# Fitting a nanobody to an archaeal DUF3303 protein

A surface where a helix meets an exposed strand poses two chemical problems at once. The helical side offers greasy side chains mixed with charged ones, so a binder must cover the first without stranding the second away from water. The strand offers backbone hydrogen bonds, which form only if the partner chain lies in just the right place. Here that surface belongs to an archaeal DUF3303 domain-containing protein, and the binder is a 122-residue nanobody. None of these binders has been made or tested, and every structure and outcome is computed.

Target sequence: MLVMQAVKHPADLCPAYNEKYRAMTVEWYEKIEQLASKHGVKFLGSYSDHMAHIVFALYDTPSMDSLLKMFAEPEMSAPLAFCKGRVFPVYDHKTTLSMIKK

Starting nanobody: QVQLQESGGGLVQPGGSLTLSCAASGYKSRILRMGWFRQAPGKENEGVAAINIRVDYITYADSVKGRFTISRDNAKDTVYLRMNSLKPEDTAIYYCASLGYDEETYELSKYWGQGTQVTVSS

Co-folded model of the target and the binder:
Amino acid sequence: MLVMQAVKHPADLCPAYNEKYRAMTVEWYEKIEQLASKHGVKFLGSYSDHMAHIVFALYDTPSMDSLLKMFAEPEMSAPLAFCKGRVFPVYDHKTTLSMIKK
Amino acid sequence: QVQLQESGGGLVQPGGSLTLSCAASGYKSRILRMGWFRQAPGKENEGVAAINIRVDYITYADSVKGRFTISRDNAKDTVYLRMNSLKPEDTAIYYCASLGYDEETYELSKYWGQGTQVTVSS
């Protein structure tokens, strides 16, 4: 199943200007593929809107439970010290088209 | 919204014991991880112990291994920190923290308690 993570941080807590939060963000990026694989999750990519201070990450996971176990890893949840986020199921366009045409 | 309430802090002599508790309330979400952090005067916030609820994974800071034990009561959304062989360097404000996921809003968040003071002195 496809799952989107969308996280936002306040501009005054941006990792670009805060050494502590930068280190957490770097570790997240460096470990995401390994820790995702540990839980049977495929990390498909991360996309940043630098002007809005929003980061999107896309996953293919066997279940929400598997993905949430990955987020329980200390390195994956550490950025929540300065970020807020949502983790929600998404559908590719073929699935959406099929649902609409029924 | 999640609220965390710590209790069990106080004054104890070196070598003594205390048990802290953290009760979670206002939950509409799944708790993924709960733990304890501490902050001593003039020092940075330090992770002490944590338990990953869904995978039975427990972590401790090296400074407390063998002396502190984290546990939970599954029926009450309560986490305990049993602290034995307390030392003056364990003096700090102890904070409960939780990582939760709300299945209705899709929010993944950390929540913090107000803290409870632990003082170890003669």
């Amino acid at each position: 199943m496809l799952v989107m993570q969308a996280v936002k941080h306040p501009a005054d807590l941006c990792p670009a200007y805060n050494e502590k939060y930068r280190a957490m963000t770097v570790e997240w990026y460096e470990k995401i593929e390994q820790l995702a694989s540990k839980h049977g999750v495929k990390f498909l990519g991360s996309y940043s809107d630098h002007m809005a201070h929003i980061v999107f990450a896309l996953y293919d996971t066997p279940s929400m439970d598997s993905l949430l176990k990955m987020f329980a890893e200390p390195e994956m949840s550490a950025p929540l010290a300065f970020c807020k986020g949502r983790v929600f199921p998404v559908y590719d366009h073929k699935t959406t088209l099929s649902m609409i045409k029924k | 919204q999640v609220q965390l309430q710590e209790s069990g802090g106080g004054l104890v002599q070196p070598g003594g014991s205390l048990t802290l508790s953290c009760a979670a309330s206002g939950y509409k979400s799944r708790i993924l991880r709960m733990g304890w952090f501490r902050q001593a005067p003039g020092k940075e916030n330090e992770g002490v112990a944590a338990i990953n609820i869904r995978v039975d994974y427990i972590t401790y800071a090296d400074s407390v291994k063998g002396r502190f034990t984290i546990s939970r009561d599954n029926a009450k959304d309560t986490v305990y920190l049993r602290m034995n062989s307390l030392k003056p360097e364990d003096t700090a404000i102890y904070y409960c923290a939780s990582l939760g996921y709300d299945e209705e809003t899709y929010e993944l968040s950390k929540y913090w308690g107000q803290g409870t003071q632990v003082t170890v002195s003669s």

Numbering runs sequentially along each chain and follows no antibody scheme. At the start, the nanobody's CDR1 and CDR2 loops face the helical side, where R30 and R54 form salt bridges with target D65. CDR3 reaches the strand, and the backbones of its Y106 and L108 pair with target V87 and G85. Each mutant is compared with the baseline, meaning the best design so far, and every edit is in the nanobody.

Mutant 1. The predicted binding call for L99I and L108V, both in CDR3, is a loss. Position 99 moves from target S77 to L80. V108 keeps the backbone bond to target G85 and still packs against V87, but no longer reaches F71 or L80, and the nanobody's K110 lets go of target S77. Valine may be too short for this hydrophobic patch, though either edit could be responsible.

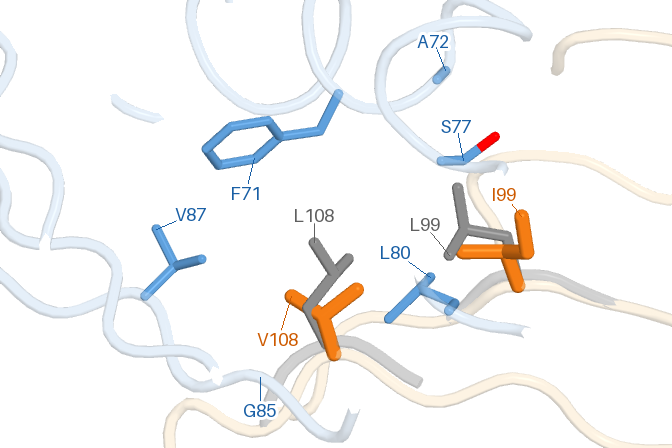
L108V and L99I near target F71, S77, L80 and V87, with old side chains in gray, new ones in orange and target residues in blue. Each close-up shows one of several predicted models, with close polar atoms joined by dashes; the text goes by what most predictions agree on, which may be fewer bonds.

Mutant 2. With L99Y and Y106D, the modelled outcome against the baseline is a large loss. The mutant cannot be placed reliably on the target, so its contacts are unknown. Y106 lies across target R86, V87, F88 and P89, and a small, charged aspartate is probably a poor substitute for that ring, even with an arginine nearby.

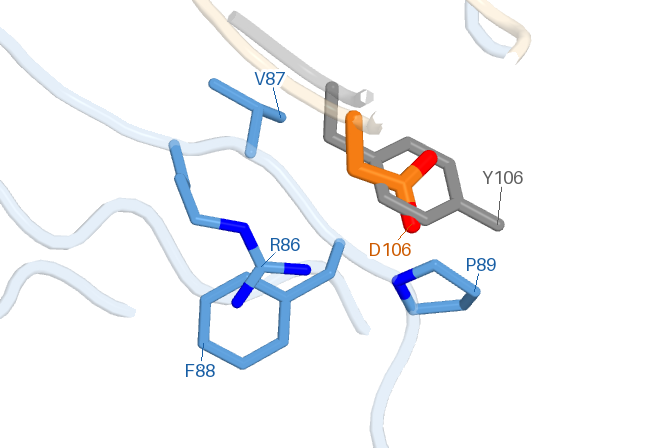
Y106D beside target R86, V87, F88 and P89.

Mutant 3. Once R33M, L99W, Y106V and K110Y are introduced, the predicted interaction weakens. No dependable pose emerges. The edits disturb packing on target P74, S77, L80 and the strand all at once, so no single one can be blamed.

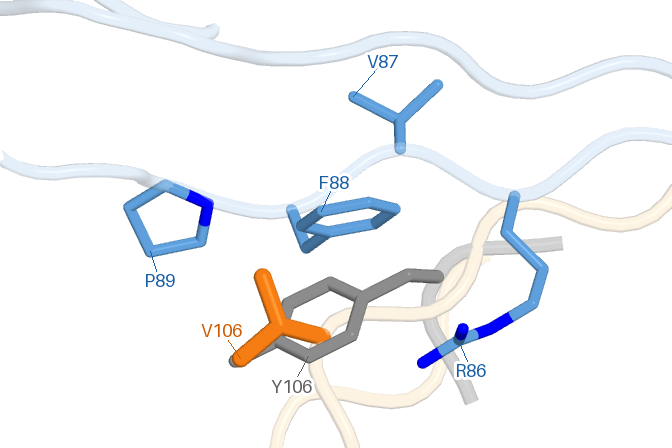
Y106V with the target strand from R86 to P89.

Mutant 4. The model estimates that Y101V, Y106P, E107R and L108Y sharply diminish binding. The pose is uncertain, but the chemistry suggests reasons. Proline has no backbone NH to offer the target strand, and valine lacks the reach and hydroxyl of Y101, which packs on target M64, L68 and V87 and hydrogen-bonds to the V87 backbone.

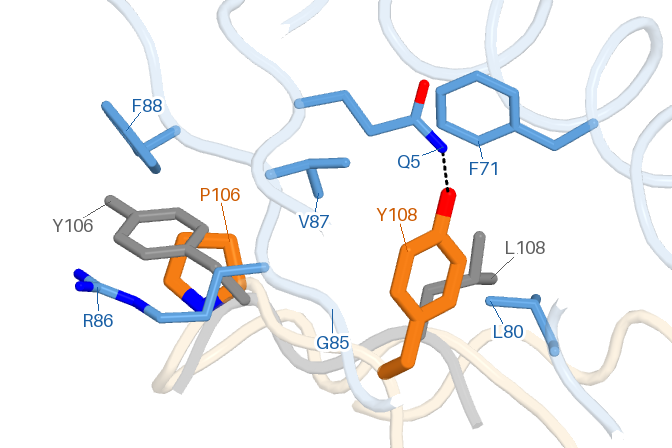
L108Y and Y106P near target F71, L80, V87 and F88.

Mutant 5. For R30N, R54Y, L108V and K110M, the computed call is a large loss, with no trustworthy pose. The arginines that pair with target D65 disappear together, while the side chain facing target F71 shrinks. Their costs cannot be separated.

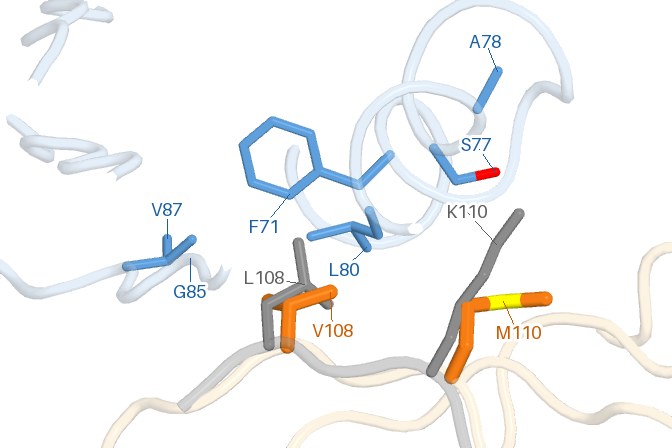
L108V and K110M near target F71, S77, L80 and V87.

Mutant 6. The predicted outcome for R30N and L108G, relative to the baseline, is a loss. Again the binder has no settled position. Asparagine cannot form the salt bridge to target D65, and glycine leaves no side chain to cover target F71, L80 and V87, which may also loosen CDR3.

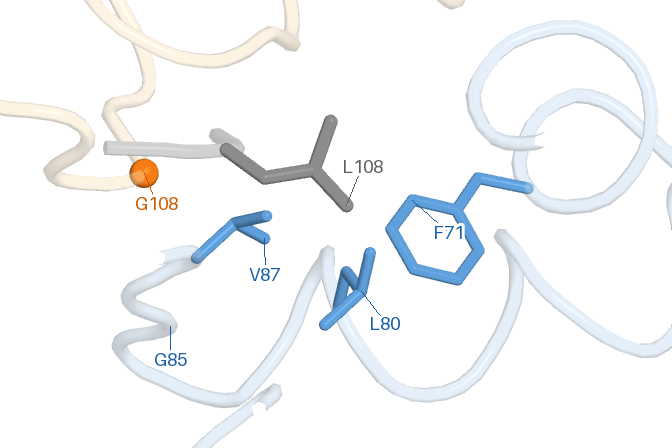
L108G opposite target F71, L80, G85 and V87.

Mutant 7. With R30L, T105V, Y106L and L108F in place, the modelled interaction is about the same, and the baseline stays. L30 trades the salt bridge for packing on target L68, V105 loses the hydrogen bond to target R86, and L106 packs only on target F88. However, F108 covers the patch that leucine did, and positions 106 and 108 keep their backbone pairing. Smaller contacts shift around target K69, A72 and S77. The strand seems to accept some other large hydrophobic residues, although gains may be masking losses.

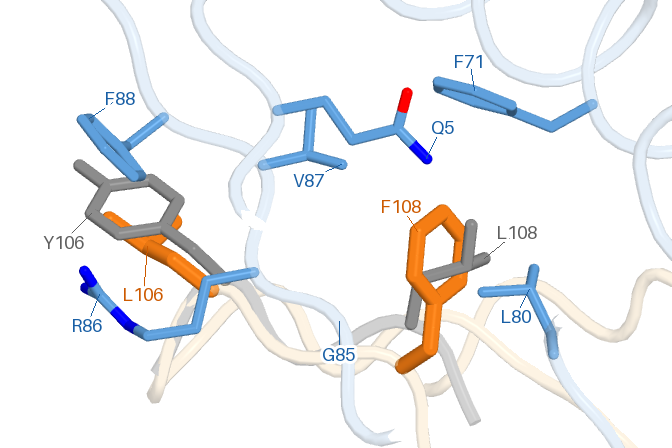
L108F and Y106L near target F71, L80, G85, V87 and F88.

Mutant 8. The model estimates that R54F and K110I boost binding, and both edits join the baseline. In CDR2, F54 gives up the salt bridge to target D65 and lies against L68 and K69. In CDR3, I110 keeps the packing on target L80 but leaves S77, which gains a hydrogen bond from the nanobody's R33. Burying nonpolar surface plausibly pays more here than the exposed polar contacts did, though the credit belongs to the pair.

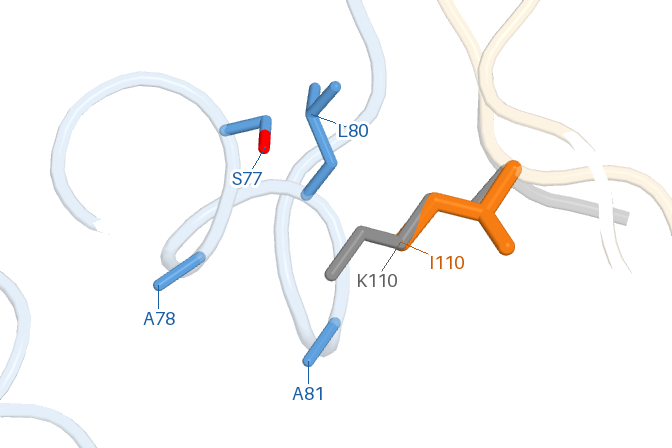
K110I beside target S77, A78, L80 and A81.

Mutant 9. The predicted call for L99Q and Y101N is a large loss. No reliable pose is found. Both edits put polar amides where larger nonpolar surfaces were, and asparagine is probably too short to copy the way Y101 spans target L68 and V87.

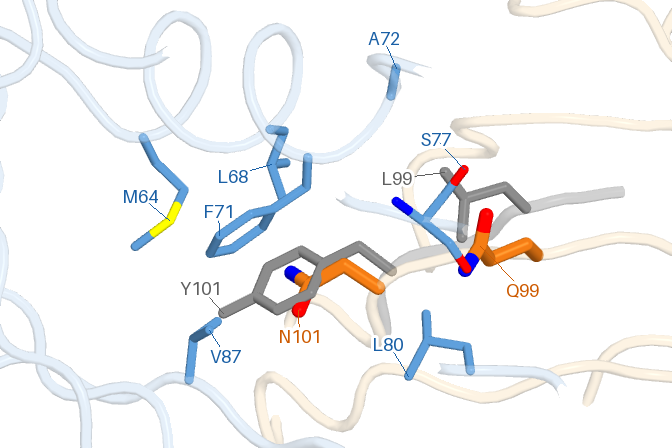
Y101N and L99Q near target M64, L68, S77 and V87.

Mutant 10. Against the baseline, the computed outcome for Y101V and L108I is a large loss, also without a credible pose. Both new residues are hydrophobic, so greasiness alone is not enough. The missing tyrosine is a likely cause, but isoleucine branches close to the backbone and may also fit poorly against target F71 and L80.

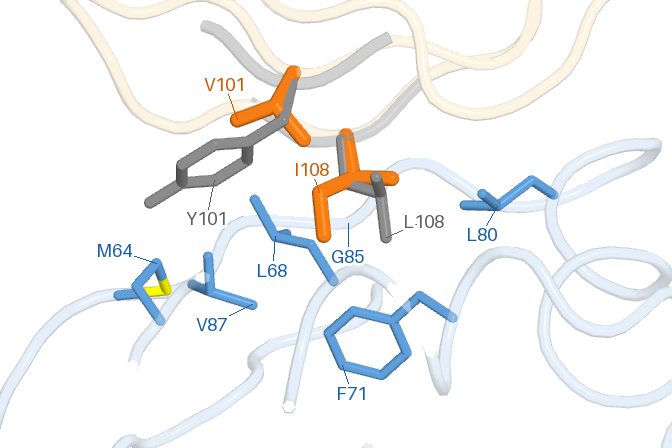
L108I and Y101V near target L68, F71, L80 and V87.

Mutant 11. Once R30A and R33P enter CDR1, the predicted interaction weakens. A30 loses the salt bridge to target D65 and gains nothing steady in return. P33 packs on target A72 but cannot make the arginine's hydrogen bonds to S77 and the A72 backbone. The nanobody's L32 also comes off target L68 and its L99 shifts from target S77 to A72, suggesting that the loops sit differently.

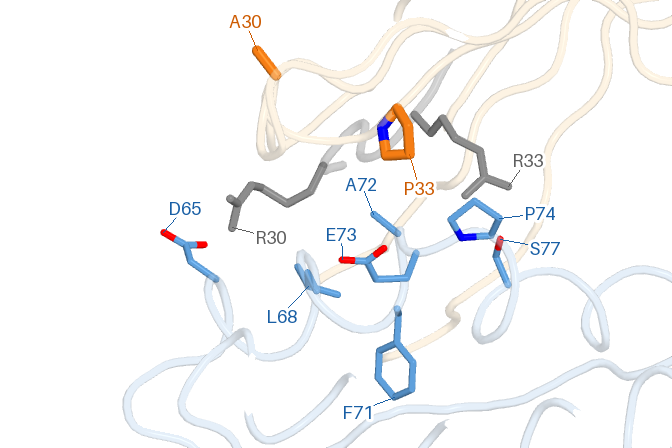
R33P and R30A near target D65, L68, A72 and S77.

Mutant 12. The model estimates that F54H and I110V leave binding about where it was, so neither is kept. V110 still packs on target L80, while H54 only grazes target K69. The nanobody's R33 loses its hydrogen bonds and, along with Y57, settles against target P74. That new packing may offset what position 54 gives up.

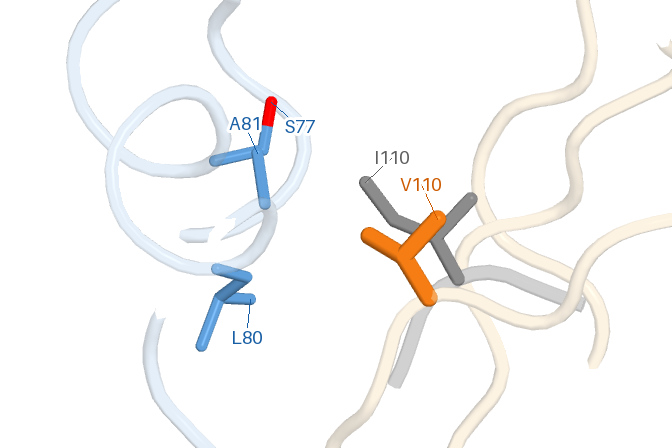
I110V beside target S77, L80 and A81.

Mutant 13. For S109I and I110P, the modelled binding call is a large loss, and the pose is unresolved. S109 only brushes target L80, so it has little contact to lose. A branched residue followed by proline restricts the backbone, which might pull the neighboring L108 away from the target strand.

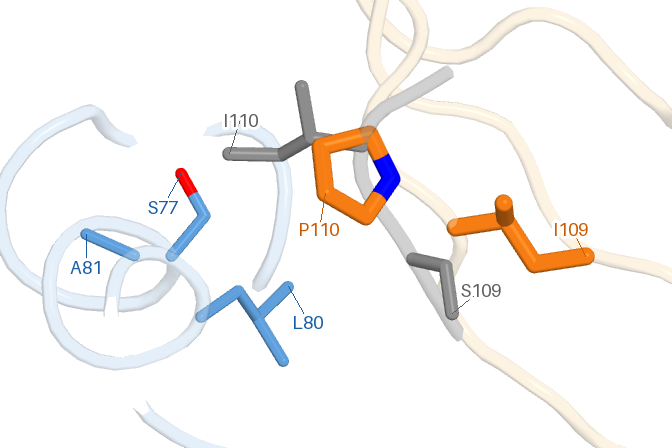
I110P and S109I near target S77, L80 and A81.

Mutant 14. The expected outcome for L32Y and L99I, compared with the baseline, is a large loss. There is no dependable structure to inspect. L32 rests on target L68 and L99 on target S77, and a bulkier ring or a differently branched chain may not fit those spaces.

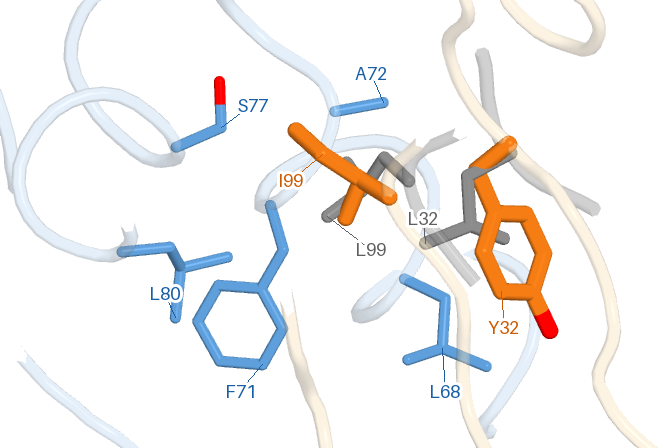
L32Y and L99I near target L68, A72, S77 and L80.

Mutant 15. With L99Y and Y106W introduced, the predicted interaction weakens. Y99 reaches target L80 as well as S77. W106 keeps the backbone pairing and the packing on target V87, F88 and P89, but leaves R86. The nanobody's R33 swaps its hydrogen bond to target A72 for packing. With several contacts gained, these changes do not clearly explain the result.

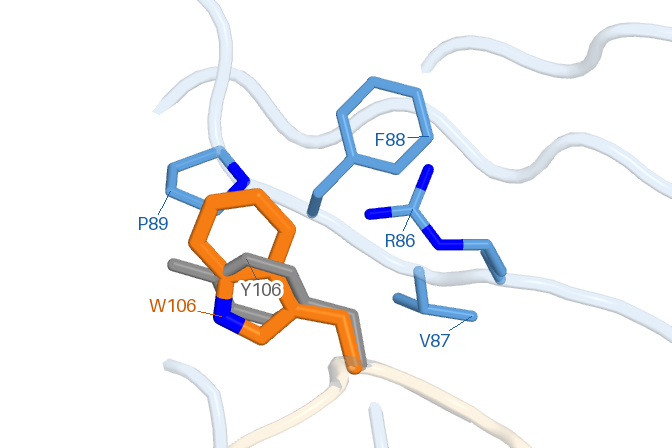
Y106W against target R86, V87, F88 and P89.

Mutant 16. The model estimates that V55N, D56G, E107D and S109G greatly boost binding, and all four join the baseline. Contacts explain little of this. Positions 55 and 56 have no steady hold on the target before or after, while 107 still just skims target G85 and R86, and 109 target L80. The nanobody's L32 and F54 do now pack on target A72. Asparagine and glycine suit tight turns, so the loops may adopt their bound shapes more easily, but that is an inference.

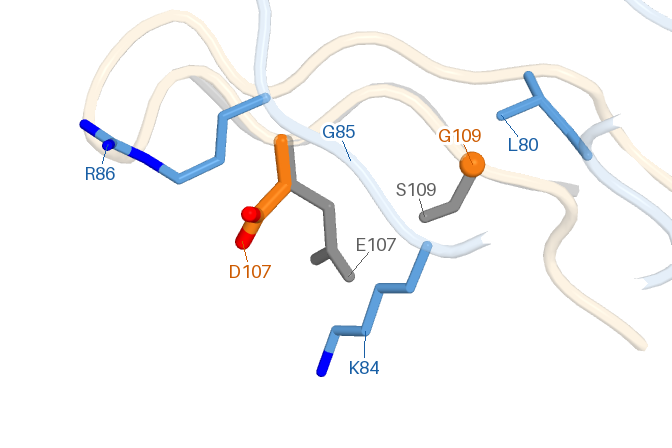
E107D and S109G near target L80, K84, G85 and R86.

Mutant 17. The computed call for F54R and E103L is a large loss. R54 restores the salt bridge to target D65 but gives up packing on L68, K69 and A72, and the nanobody's L32 also leaves target A72. Position 103 has no lasting target contact in either form. This agrees with mutant 8 in suggesting that the ring is worth more than the charge, though E103L could act indirectly.

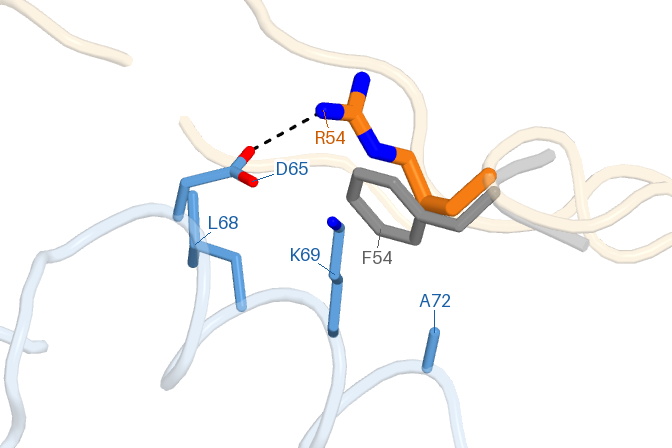
F54R near target D65, L68, K69 and A72.

Mutant 18. With the baseline as the comparison, the predicted outcome for F54A and I110E is a large loss. A54 reaches only target K69, and E110 still touches target L80 but brings a charge next to a nonpolar side chain. The nanobody's L32 loses target A72, and its Y106 loses target R86. Less hydrophobic cover at these positions is a plausible cause.

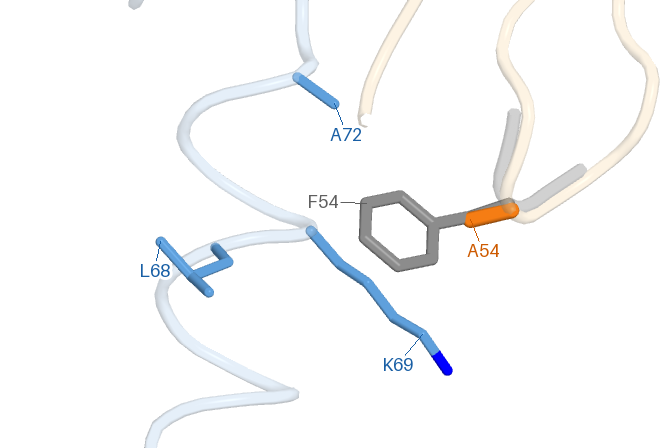
F54A beside target L68, K69 and A72.

The best design overall is mutant 16, which carries R54F, V55N, D56G, E107D, S109G and K110I. Its interface is modelled with confidence, and it is predicted to bind far better than the starting nanobody.

Final sequence: QVQLQESGGGLVQPGGSLTLSCAASGYKSRILRMGWFRQAPGKENEGVAAINIFNGYITYADSVKGRFTISRDNAKDTVYLRMNSLKPEDTAIYYCASLGYDEETYDLGIYWGQGTQVTVSS

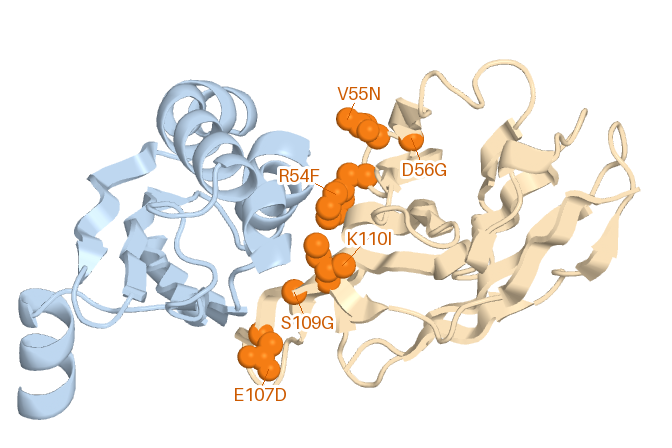
The final complex, with the target in pale blue, the nanobody in pale orange and the side chains that differ from the start as orange spheres.

So what does this target want? Along its strand, the predictions favor a CDR3 that hydrogen-bonds to target G85, R86 and V87 through positions 108, 105 and 106. They favor tyrosine at 101, spanning target M64, L68 and V87, and large hydrophobic side chains at 106 and 108. Tyrosine and leucine are the best-supported choices there, with leucine at 106 and phenylalanine at 108 tolerated in one combination.

On the helical side, the predictions favor phenylalanine at 54 and leucine at 32 over target L68 and A72, leucine at 99 against target S77, and isoleucine or valine at 110 on target L80. The best design also keeps R30 paired with target D65 and R33 bonded to the backbone of target A72. The N55, G56, D107 and G109 set is favored as a group, despite hardly touching the target.

The changes to avoid are replacing L99 or Y101, shrinking L108, putting proline at 33, 106 or 110, and placing charges at 54, 106 or 110. Every mutant tested edits in combination, so these are patterns in the predictions, and no single residue's effect is isolated.